Nanobody substitutions against an EFTu-like domain

The target was a translation elongation factor EFTu-like domain-containing protein, or one domain of it: MEEGKLIGKVTHYFGKIGVAVIQLEDTLKVGDTIRIVGGQTDFTQTIESMEIEHKKVQEAKAGESVGVKVIQKVREGYKVYKL

The starting nanobody was: QVQLVESGGGLVQAGGSLRLSCAASGSISSFDSMGWYRQAPGKQREVVATSRSGRSPNYADSVKGRFTISRDNDKNTVDLQMNNLKPEDTADYYCRAIRLINEYWFRLYWGQGTQVTVSS

Folding the sequences together gives this model.
């Protein structure tokens, strides 16, 4: 049994490259596992890389927006949790 | 203590079918979401199909049209009907369940897995 907490929401999705923009309310790091949920979508994935303003980062903090490649389509307003 | 138990895995020829089943044990309310994930050797565990309460099922592109998820909320079970199986479907298959605690927290449960091997 694992527990996850809300860390942000999807604010944009670039469908051609499969990148979600996530506005964070808590810390996210490369290697963390996230759950994205909204509508019929509910999936878990590990963060392999993240970008802020087109630059790769290892960590993003509350208040920042981060780009993350996602394995399924997402939409604005979907909740993002960290395990 | 909640436990998820998968069944139905095994060895099958390419083009064949299998039905996986997952049952929850323990004293529980209904889950907000149940689904199936799979993990091939050396790869990350990945979503195959998801069933959220009150929503249409969602599928990975690689299994659309071949796999069907079905859920019985009264029994807290989720099944995966797998048709037209291919060697690339070979993996350990895991049941996953989500229970919301509140708007900020959830609990995630994994089953022990059941092995599916698809031979040519």
């Amino acid at each position: 049994m694992e527990e996850g907490k809300l860390i942000g929401k999807v604010t944009h999705y670039f469908g051609k490259i499969g990148v979600a923009v996530i506005q964070l309310e808590d810390t996210l790091k490369v290697g963390d596992t996230i759950r994205i949920v909204g509508g019929q979508t509910d999936f878990t994935q590990t963060i392999e890389s993240m970008e802020i303003e087109h630059k790769k980062v290892q960590e993003a903090k509350a208040g920042e927006s981060v780009g993350v490649k996602v394995i399924q389509k997402v939409r604005e307003g979907y909740k993002v949790y960290k395990l | 203590q909640v436990q998820l138990v998968e069944s139905g895995g095994g060895l099958v020829q390419a083009g064949g079918s299998l039905r996986l089943s997952c049952a929850a044990s323990g004293s529980i309310s209904s889950f907000d979401s149940m689904g199936w994930y799979r993990q091939a050797p050396g790869k990350q565990r990945e979503v195959v199909a998801t069933s959220r309460s009150g929503r249409s099922p969602n599928y990975a592109d690689s299994v659309k049209g071949r796999f069907t998820i079905s859920r019985d909320n009264d029994k807290n079970t989720v099944d995966l009907q797998m048709n037209n199986l291919k060697p690339e479907d070979t993996a350990d298959y895991y049941c996953r369940a989500i229970r919301l605690i509140n708007e900020y927290w959830f609990r995630l449960y994994w089953g022990q897995g059941t092995q599916v091997t698809v031979s040519s």

Residues are numbered sequentially along each chain, not by an antibody scheme. The site had two adjoining parts. The nanobody's CDR3 paired backbone to backbone with the target's N-terminal strand at Glu2, Gly4 and Leu6, and reached across to Arg35, Tyr81 and Leu83. CDR1, CDR2 and the framework gathered around the target's Gly39–Gln40 loop and the strand carrying Asp42 and Thr44, with Glu48 and Gln72 nearby. All structures and binding effects here are computed estimates that experiments would have to confirm.

Trial 1 made Y104K and R107N in CDR3, and the variant scored far below the start. Tyr104 had paired with and packed against target Leu6, while Arg107 had lain against Met1 and formed a salt bridge with Glu3. No reliable binding arrangement emerged. Losing the charge pair may have mattered, but the two substitutions could not be separated.

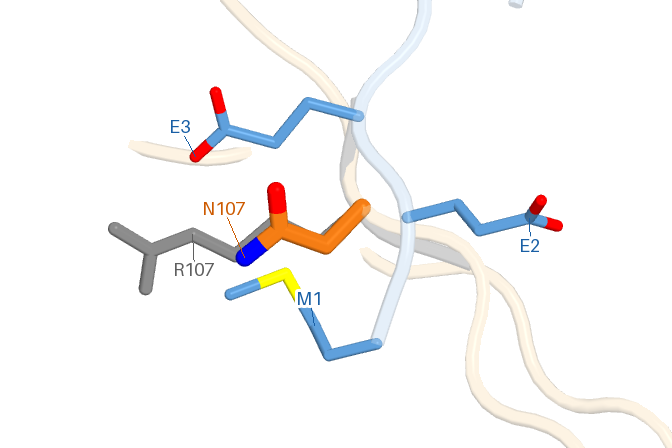
R107N near target Met1, Glu2 and Glu3, with the old side chain gray, the new one orange and target residues blue. Here and below, any dashes link polar atoms that lie close in one sampled model; the text counts only contacts that most of the models share.

Trial 2 tried S33V in CDR1, and computed binding went down sharply. The serine had hydrogen-bonded to target Asp42, whereas valine could only rest against it, and the backbone bond from binder Pro57 to target Gln40 also disappeared. The carboxylate probably needed a polar partner here.

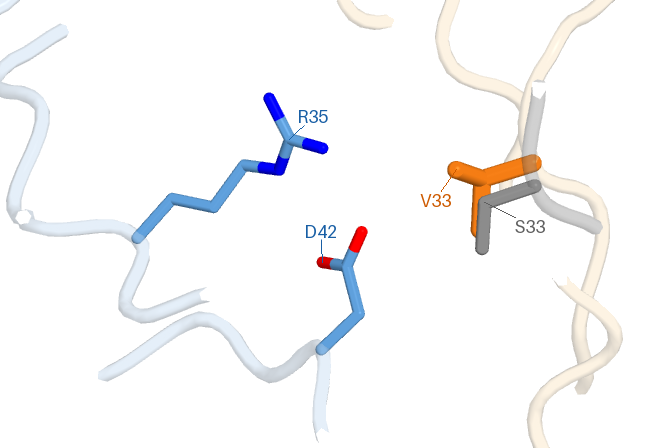
S33V beside target Arg35 and Asp42.

Trial 3 combined R52M in CDR2 with Y104W and Y109F in CDR3, and ranked far lower. Methionine kept the arginine's packing on target Val37, Gln40 and Asp42 but could not supply its hydrogen bond to the Gly39 backbone. Nearby, binder Thr50 and Pro57 lost contacts, although Asn58 gained one. The new aromatics preserved their contacts with target Leu6 and Met1, so suspicion fell on position 52, without proof.

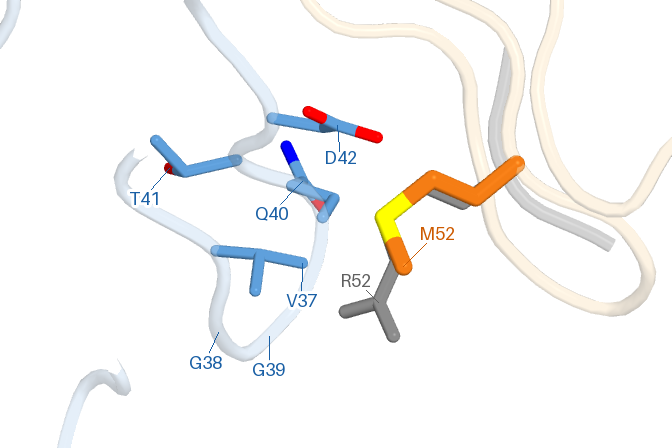
R52M against the target stretch from Val37 to Asp42.

In trial 4, R52L and Y59F in CDR2 with F106W in CDR3 were strongly disfavored by the calculation. The variant could not be placed with confidence. Tyr59 had only grazed target Gln72, but leucine removed Arg52's hydrogen-bonding group, and tryptophan may have crowded the space Phe106 had occupied among target Gly4, Arg35, Tyr81 and Leu83.

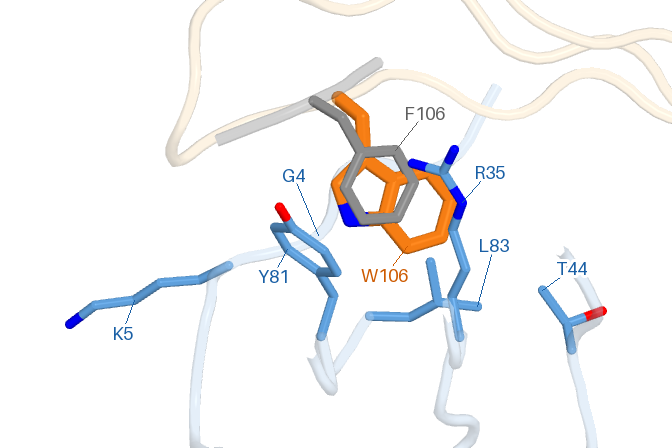
F106W among target Gly4, Arg35, Tyr81 and Leu83.

Trial 5 made N58Y in CDR2, which was predicted to bind much more weakly. Asparagine had packed on target Gln40 and hydrogen-bonded to Gln72. Tyrosine touched both but made no such bond, and binder Thr50 lost its packing on target Asp42. A large ring seemed a poor replacement for a compact amide between these glutamines.

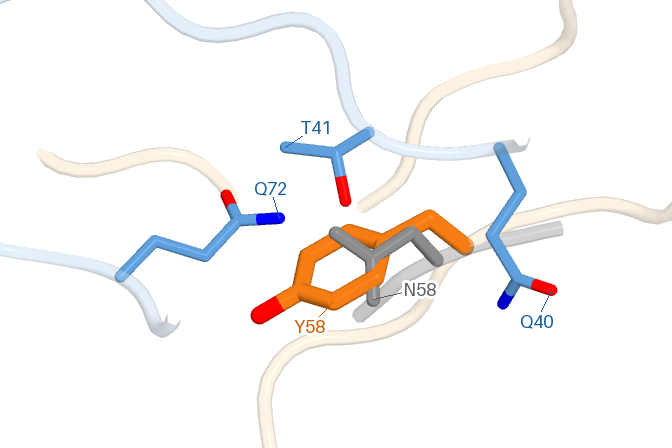
N58Y near target Gln40, Thr41 and Gln72.

Trial 6 brought together R55Y in CDR2 with Y104K and F106V in CDR3. It ranked higher and became the best design so far. Tyr55 lay against target Gly39 and Gln40 as the arginine had. Lys104 and Val106 kept the backbone pairing but shed some packing, the lysine on target Leu6 and the valine on Arg35 and Leu83. Binder Asp32 gained a salt bridge to target Arg35, though it also approached the like-charged Asp42, and binder Arg52 left Gln40 and neared Arg35. These mixed changes did not identify the cause of the gain, but lysine at 104 was evidently tolerable in this combination.

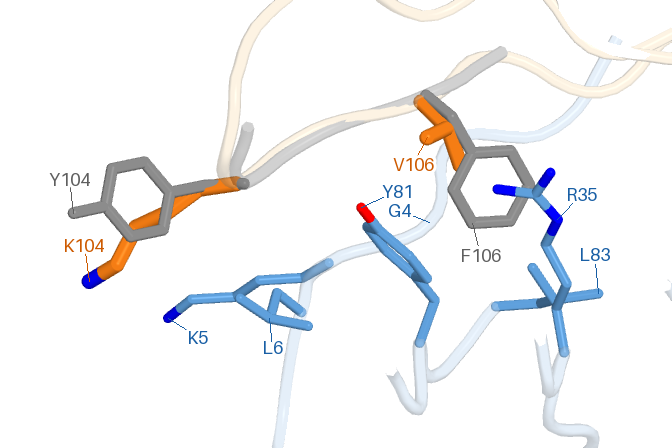
F106V and Y104K with target Gly4, Lys5, Leu6, Arg35, Tyr81 and Leu83.

Trial 7 paired R52G in CDR2 with L108I in CDR3 and scored far below the best design so far. No convincing complex formed in the model. Glycine removed the side chain that had reached target Val37, Gly39 and Asp42, while isoleucine moved a branch next to the backbone where Leu108 had paired with target Glu2. Either could have contributed.

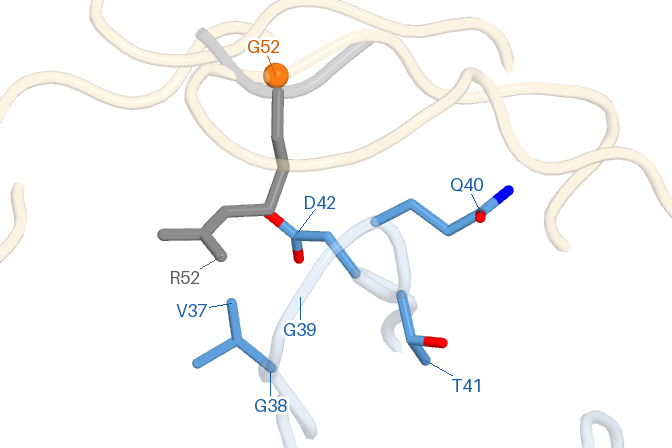
R52G facing target Val37 through Asp42.

With N58H in CDR2, trial 8, computed binding went down. Histidine kept the packing on target Gln40 and the hydrogen bond to Gln72, and added packing on Gln72. Retaining that bond may be why it lost less than tyrosine had, but the contacts did not explain why it trailed asparagine.

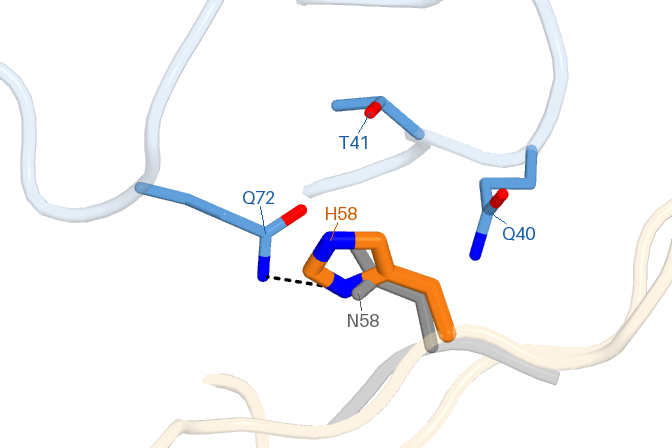
N58H near target Gln40, Thr41 and Gln72.

Trial 9 introduced T50I and R52I in CDR2 and I98F in CDR3, and the calculation heavily disfavored the set. The binding geometry became uncertain. Thr50 and Arg52 had hydrogen-bonded to the target backbone at Asp42 and Gly39, which isoleucine side chains cannot do, and phenylalanine added bulk where Ile98 had met target Arg35. Stripping polar groups from this patch was a plausible cause.

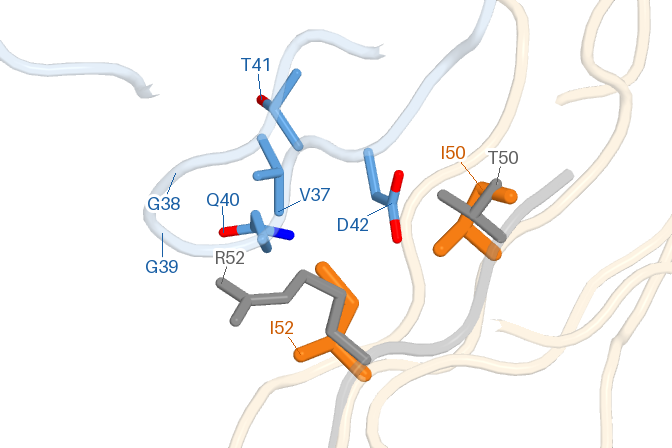
R52I and T50I alongside target Val37, Gly39, Gln40 and Asp42.

Trial 10 made S56D in CDR2 and ranked about level with the best design so far. Both serine and aspartate only brushed target Gln40, so the new charge presumably had little to interact with. Serine was retained.

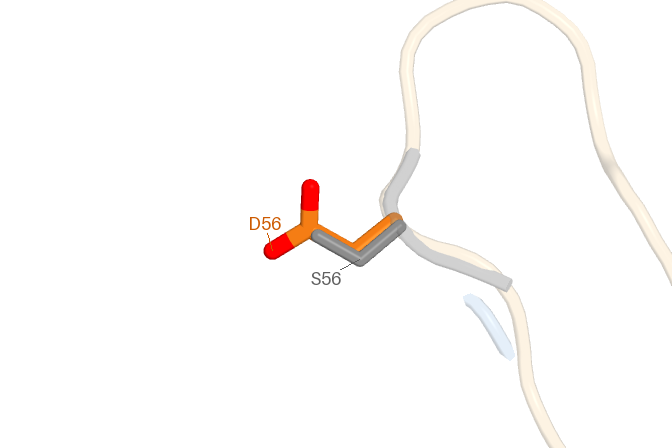
S56D, with no target residue close enough to be drawn.

Trial 11 combined R52Y in CDR2 with K104Y and Y109F in CDR3, and was predicted to bind far more weakly. The model found no dependable placement. Position 104 merely regained its original residue beside target Leu6, and phenylalanine at 109 had previously kept the contact with Met1. The likeliest problem was a rigid ring replacing the flexible arginine that reached the target's Gly39 backbone.

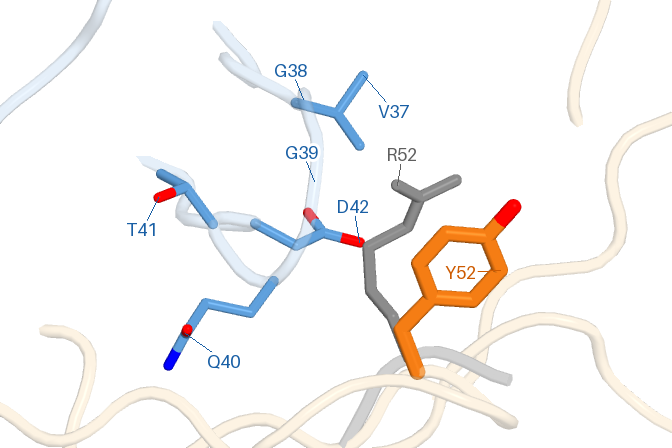
R52Y facing target Val37 through Asp42.

In trial 12, the CDR3 substitutions I98M and L108I ranked much lower. Met98 still packed on target Arg35, and Ile108 still paired with Glu2 and packed on Glu2 and Leu83. The contacts offered no explanation, and the loss could not be assigned to either substitution.

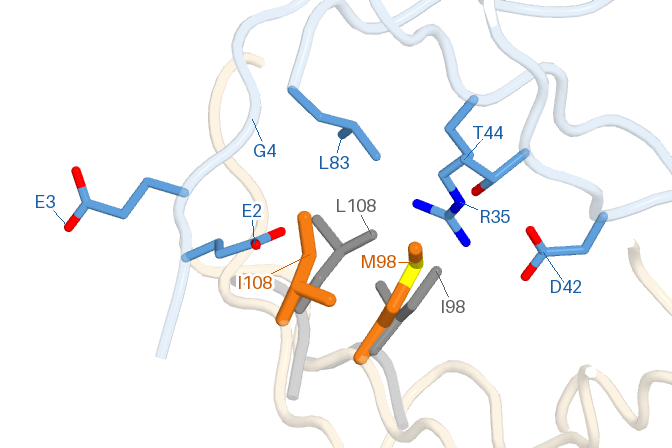
L108I and I98M with target Glu2, Arg35, Thr44 and Leu83.

Trial 13 made L108Q in CDR3. It was favored by the calculation and became the best design so far. Glutamine kept the backbone pairing with target Glu2 and the packing on Leu83, and added hydrogen bonds to Glu2 and Thr44. Binder Tyr37 and Arg52 gave up packing on target Thr44 and Asp42, respectively. The amide apparently used polar neighbors that leucine's side chain could not satisfy.

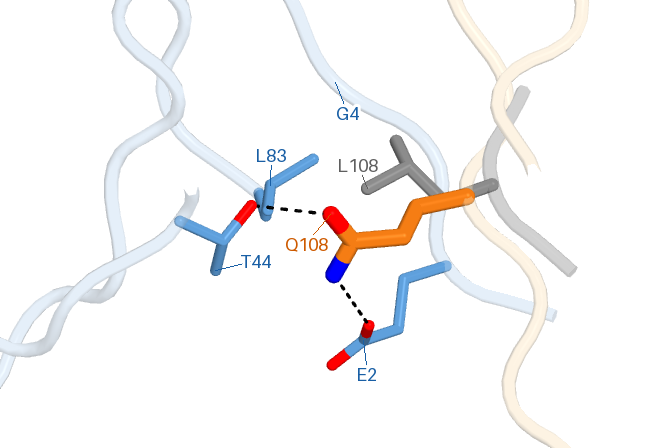
L108Q among target Glu2, Gly4, Thr44 and Leu83.

Trial 14 added L100T and V106I in CDR3, scored above the best design so far, and replaced it. Neither residue at 100 made steady contact with the target, and Ile106 repeated valine's pairing with target Gly4 and packing on Gly4 and Tyr81. Framework Val47 gained contact with target Ile71, while binder Asp32 lost both its salt bridge to Arg35 and its closeness to Asp42. Slightly fuller packing or a less greasy loop might have helped, but neither was tested alone.

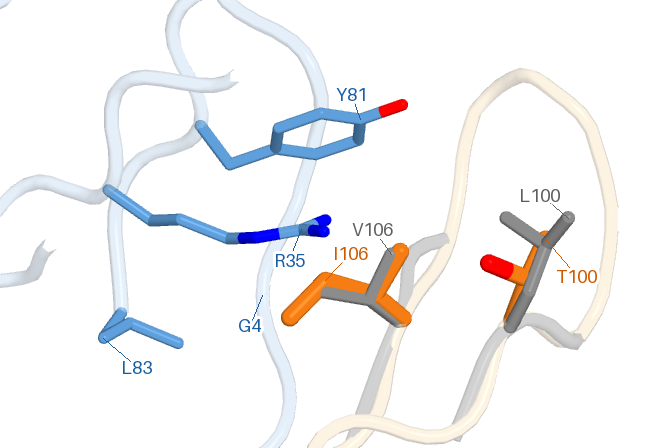
V106I and L100T, with target Gly4, Arg35, Tyr81 and Leu83.

Trial 15 tried K104T in CDR3, and computed binding was essentially unchanged. Threonine kept the backbone pairing with target Leu6 and the packing that lysine by then made on Lys5. Removing the like charge beside Lys5 brought no clear benefit, suggesting that the backbone did most of the work here. Lysine stayed.

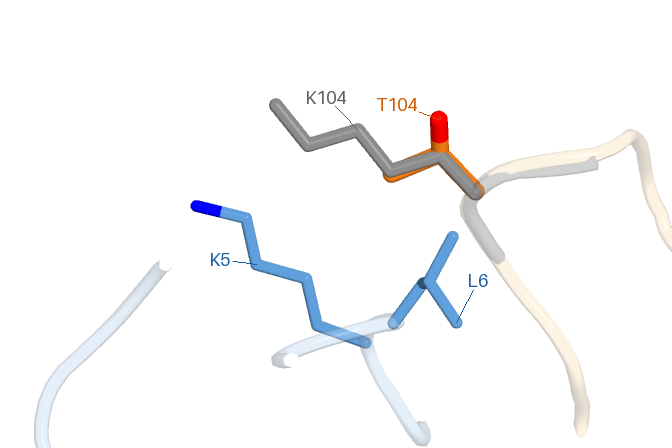
K104T beside target Lys5 and Leu6.

Trial 16 made R52W and N58Y in CDR2 with Y109H in CDR3, and the variant scored far lower. It had no well-defined position on the target. Bulky rings replaced the side chains that had hydrogen-bonded to target Gly39 and Gln72, and histidine replaced the tyrosine resting on Met1. N58Y had already been costly alone, so little could be concluded about the others.

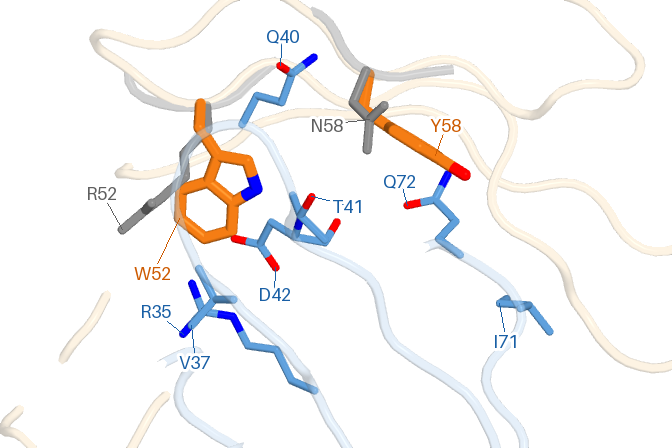
R52W and N58Y with target Val37, Gln40, Asp42 and Gln72.

In trial 17, S33L in CDR1 and Y55F in CDR2 sent computed binding steeply down. Phenylalanine kept tyrosine's contacts with target Gly39 and Gln40, but leucine, like valine earlier, exchanged the hydrogen bond to Asp42 for packing. Binder Arg52 gained a salt bridge to Asp42 and a bond to Thr41, while framework Tyr37, Gln44 and Val47 lost contacts with target Thr44, Glu48 and Phe43. The resemblance to S33V pointed toward position 33.

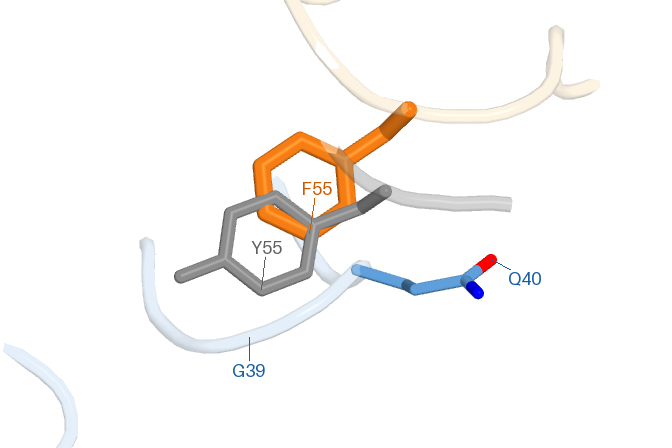
Y55F against target Gly39 and Gln40.

Trial 18 made R107D in CDR3, which was strongly disfavored. By then Arg107 packed on target Met1 without its original salt bridge. Aspartate kept that packing but put a negative charge close to Glu3, and other contacts shifted, with binder Trp105 leaving target Gly4 and Ile106 gaining Leu83. Repulsion from the acidic N-terminal strand was the likely cause.

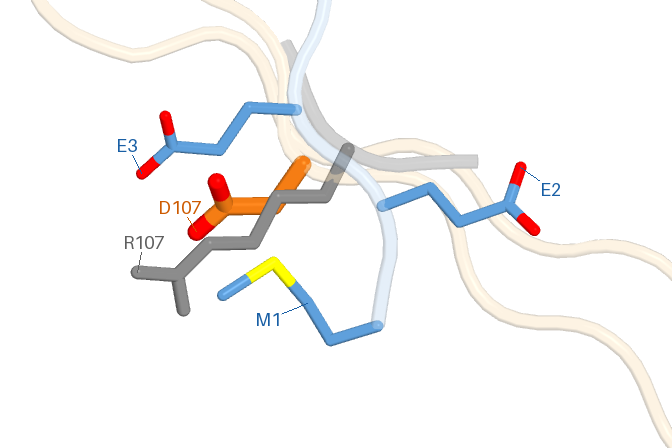
R107D near target Met1, Glu2 and Glu3.

Trial 19 made R52G alone in CDR2, and the variant was predicted to bind much more weakly. The packing on target Val37 and the bond to the Gly39 backbone vanished. Binder Thr50 also let go of target Asp42, and Pro57 of Gln40, although Asn58 gained a bond to the Gln40 backbone. Arginine thus appeared to support its neighbors' contacts as well as its own, despite lying near the like-charged target Arg35.

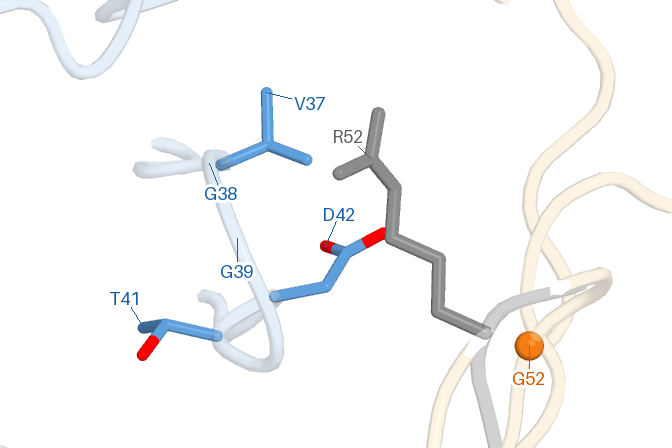
R52G near target Val37, Gly38, Gly39, Thr41 and Asp42.

The overall best was the design from trial 14, carrying R55Y, L100T, Y104K, F106I and L108Q. It ranked far above the start and had a confidently predicted interface: QVQLVESGGGLVQAGGSLRLSCAASGSISSFDSMGWYRQAPGKQREVVATSRSGYSPNYADSVKGRFTISRDNDKNTVDLQMNNLKPEDTADYYCRAIRTINEKWIRQYWGQGTQVTVSS

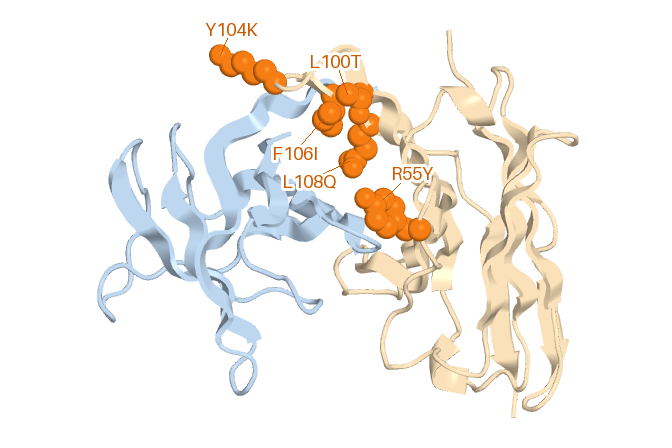
The whole final complex, with the target pale blue, the binder pale orange and side chains that differ from the start as orange spheres.

The predictions favored a binder that met the target's Gly39–Asp42 segment with well-fitted polar side chains. That meant serine at 33 for Asp42, arginine at 52 for the Gly39 backbone, and asparagine at 58 for Gln72. Every variant lacking Arg52 ranked far lower, though only glycine was tried alone. Thr50 and Arg96 also bonded to target Asp42, but the first was changed only in combination and the second never.

Along the target's N-terminal strand, the predictions favored keeping CDR3 backbone pairing through positions 104, 106 and 108. Position 104 accepted lysine or threonine, a branched aliphatic residue served at 106 against target Gly4 and Tyr81, and glutamine at 108 usefully linked target Glu2 and Thr44. Tyrosine at 55 was compatible with the target loop, and position 56 was indifferent to aspartate. The changes to avoid, by these calculations, were hydrophobic residues at 33, replacement of Arg52, rings at 58, and negative charge at 107 beside target Glu3.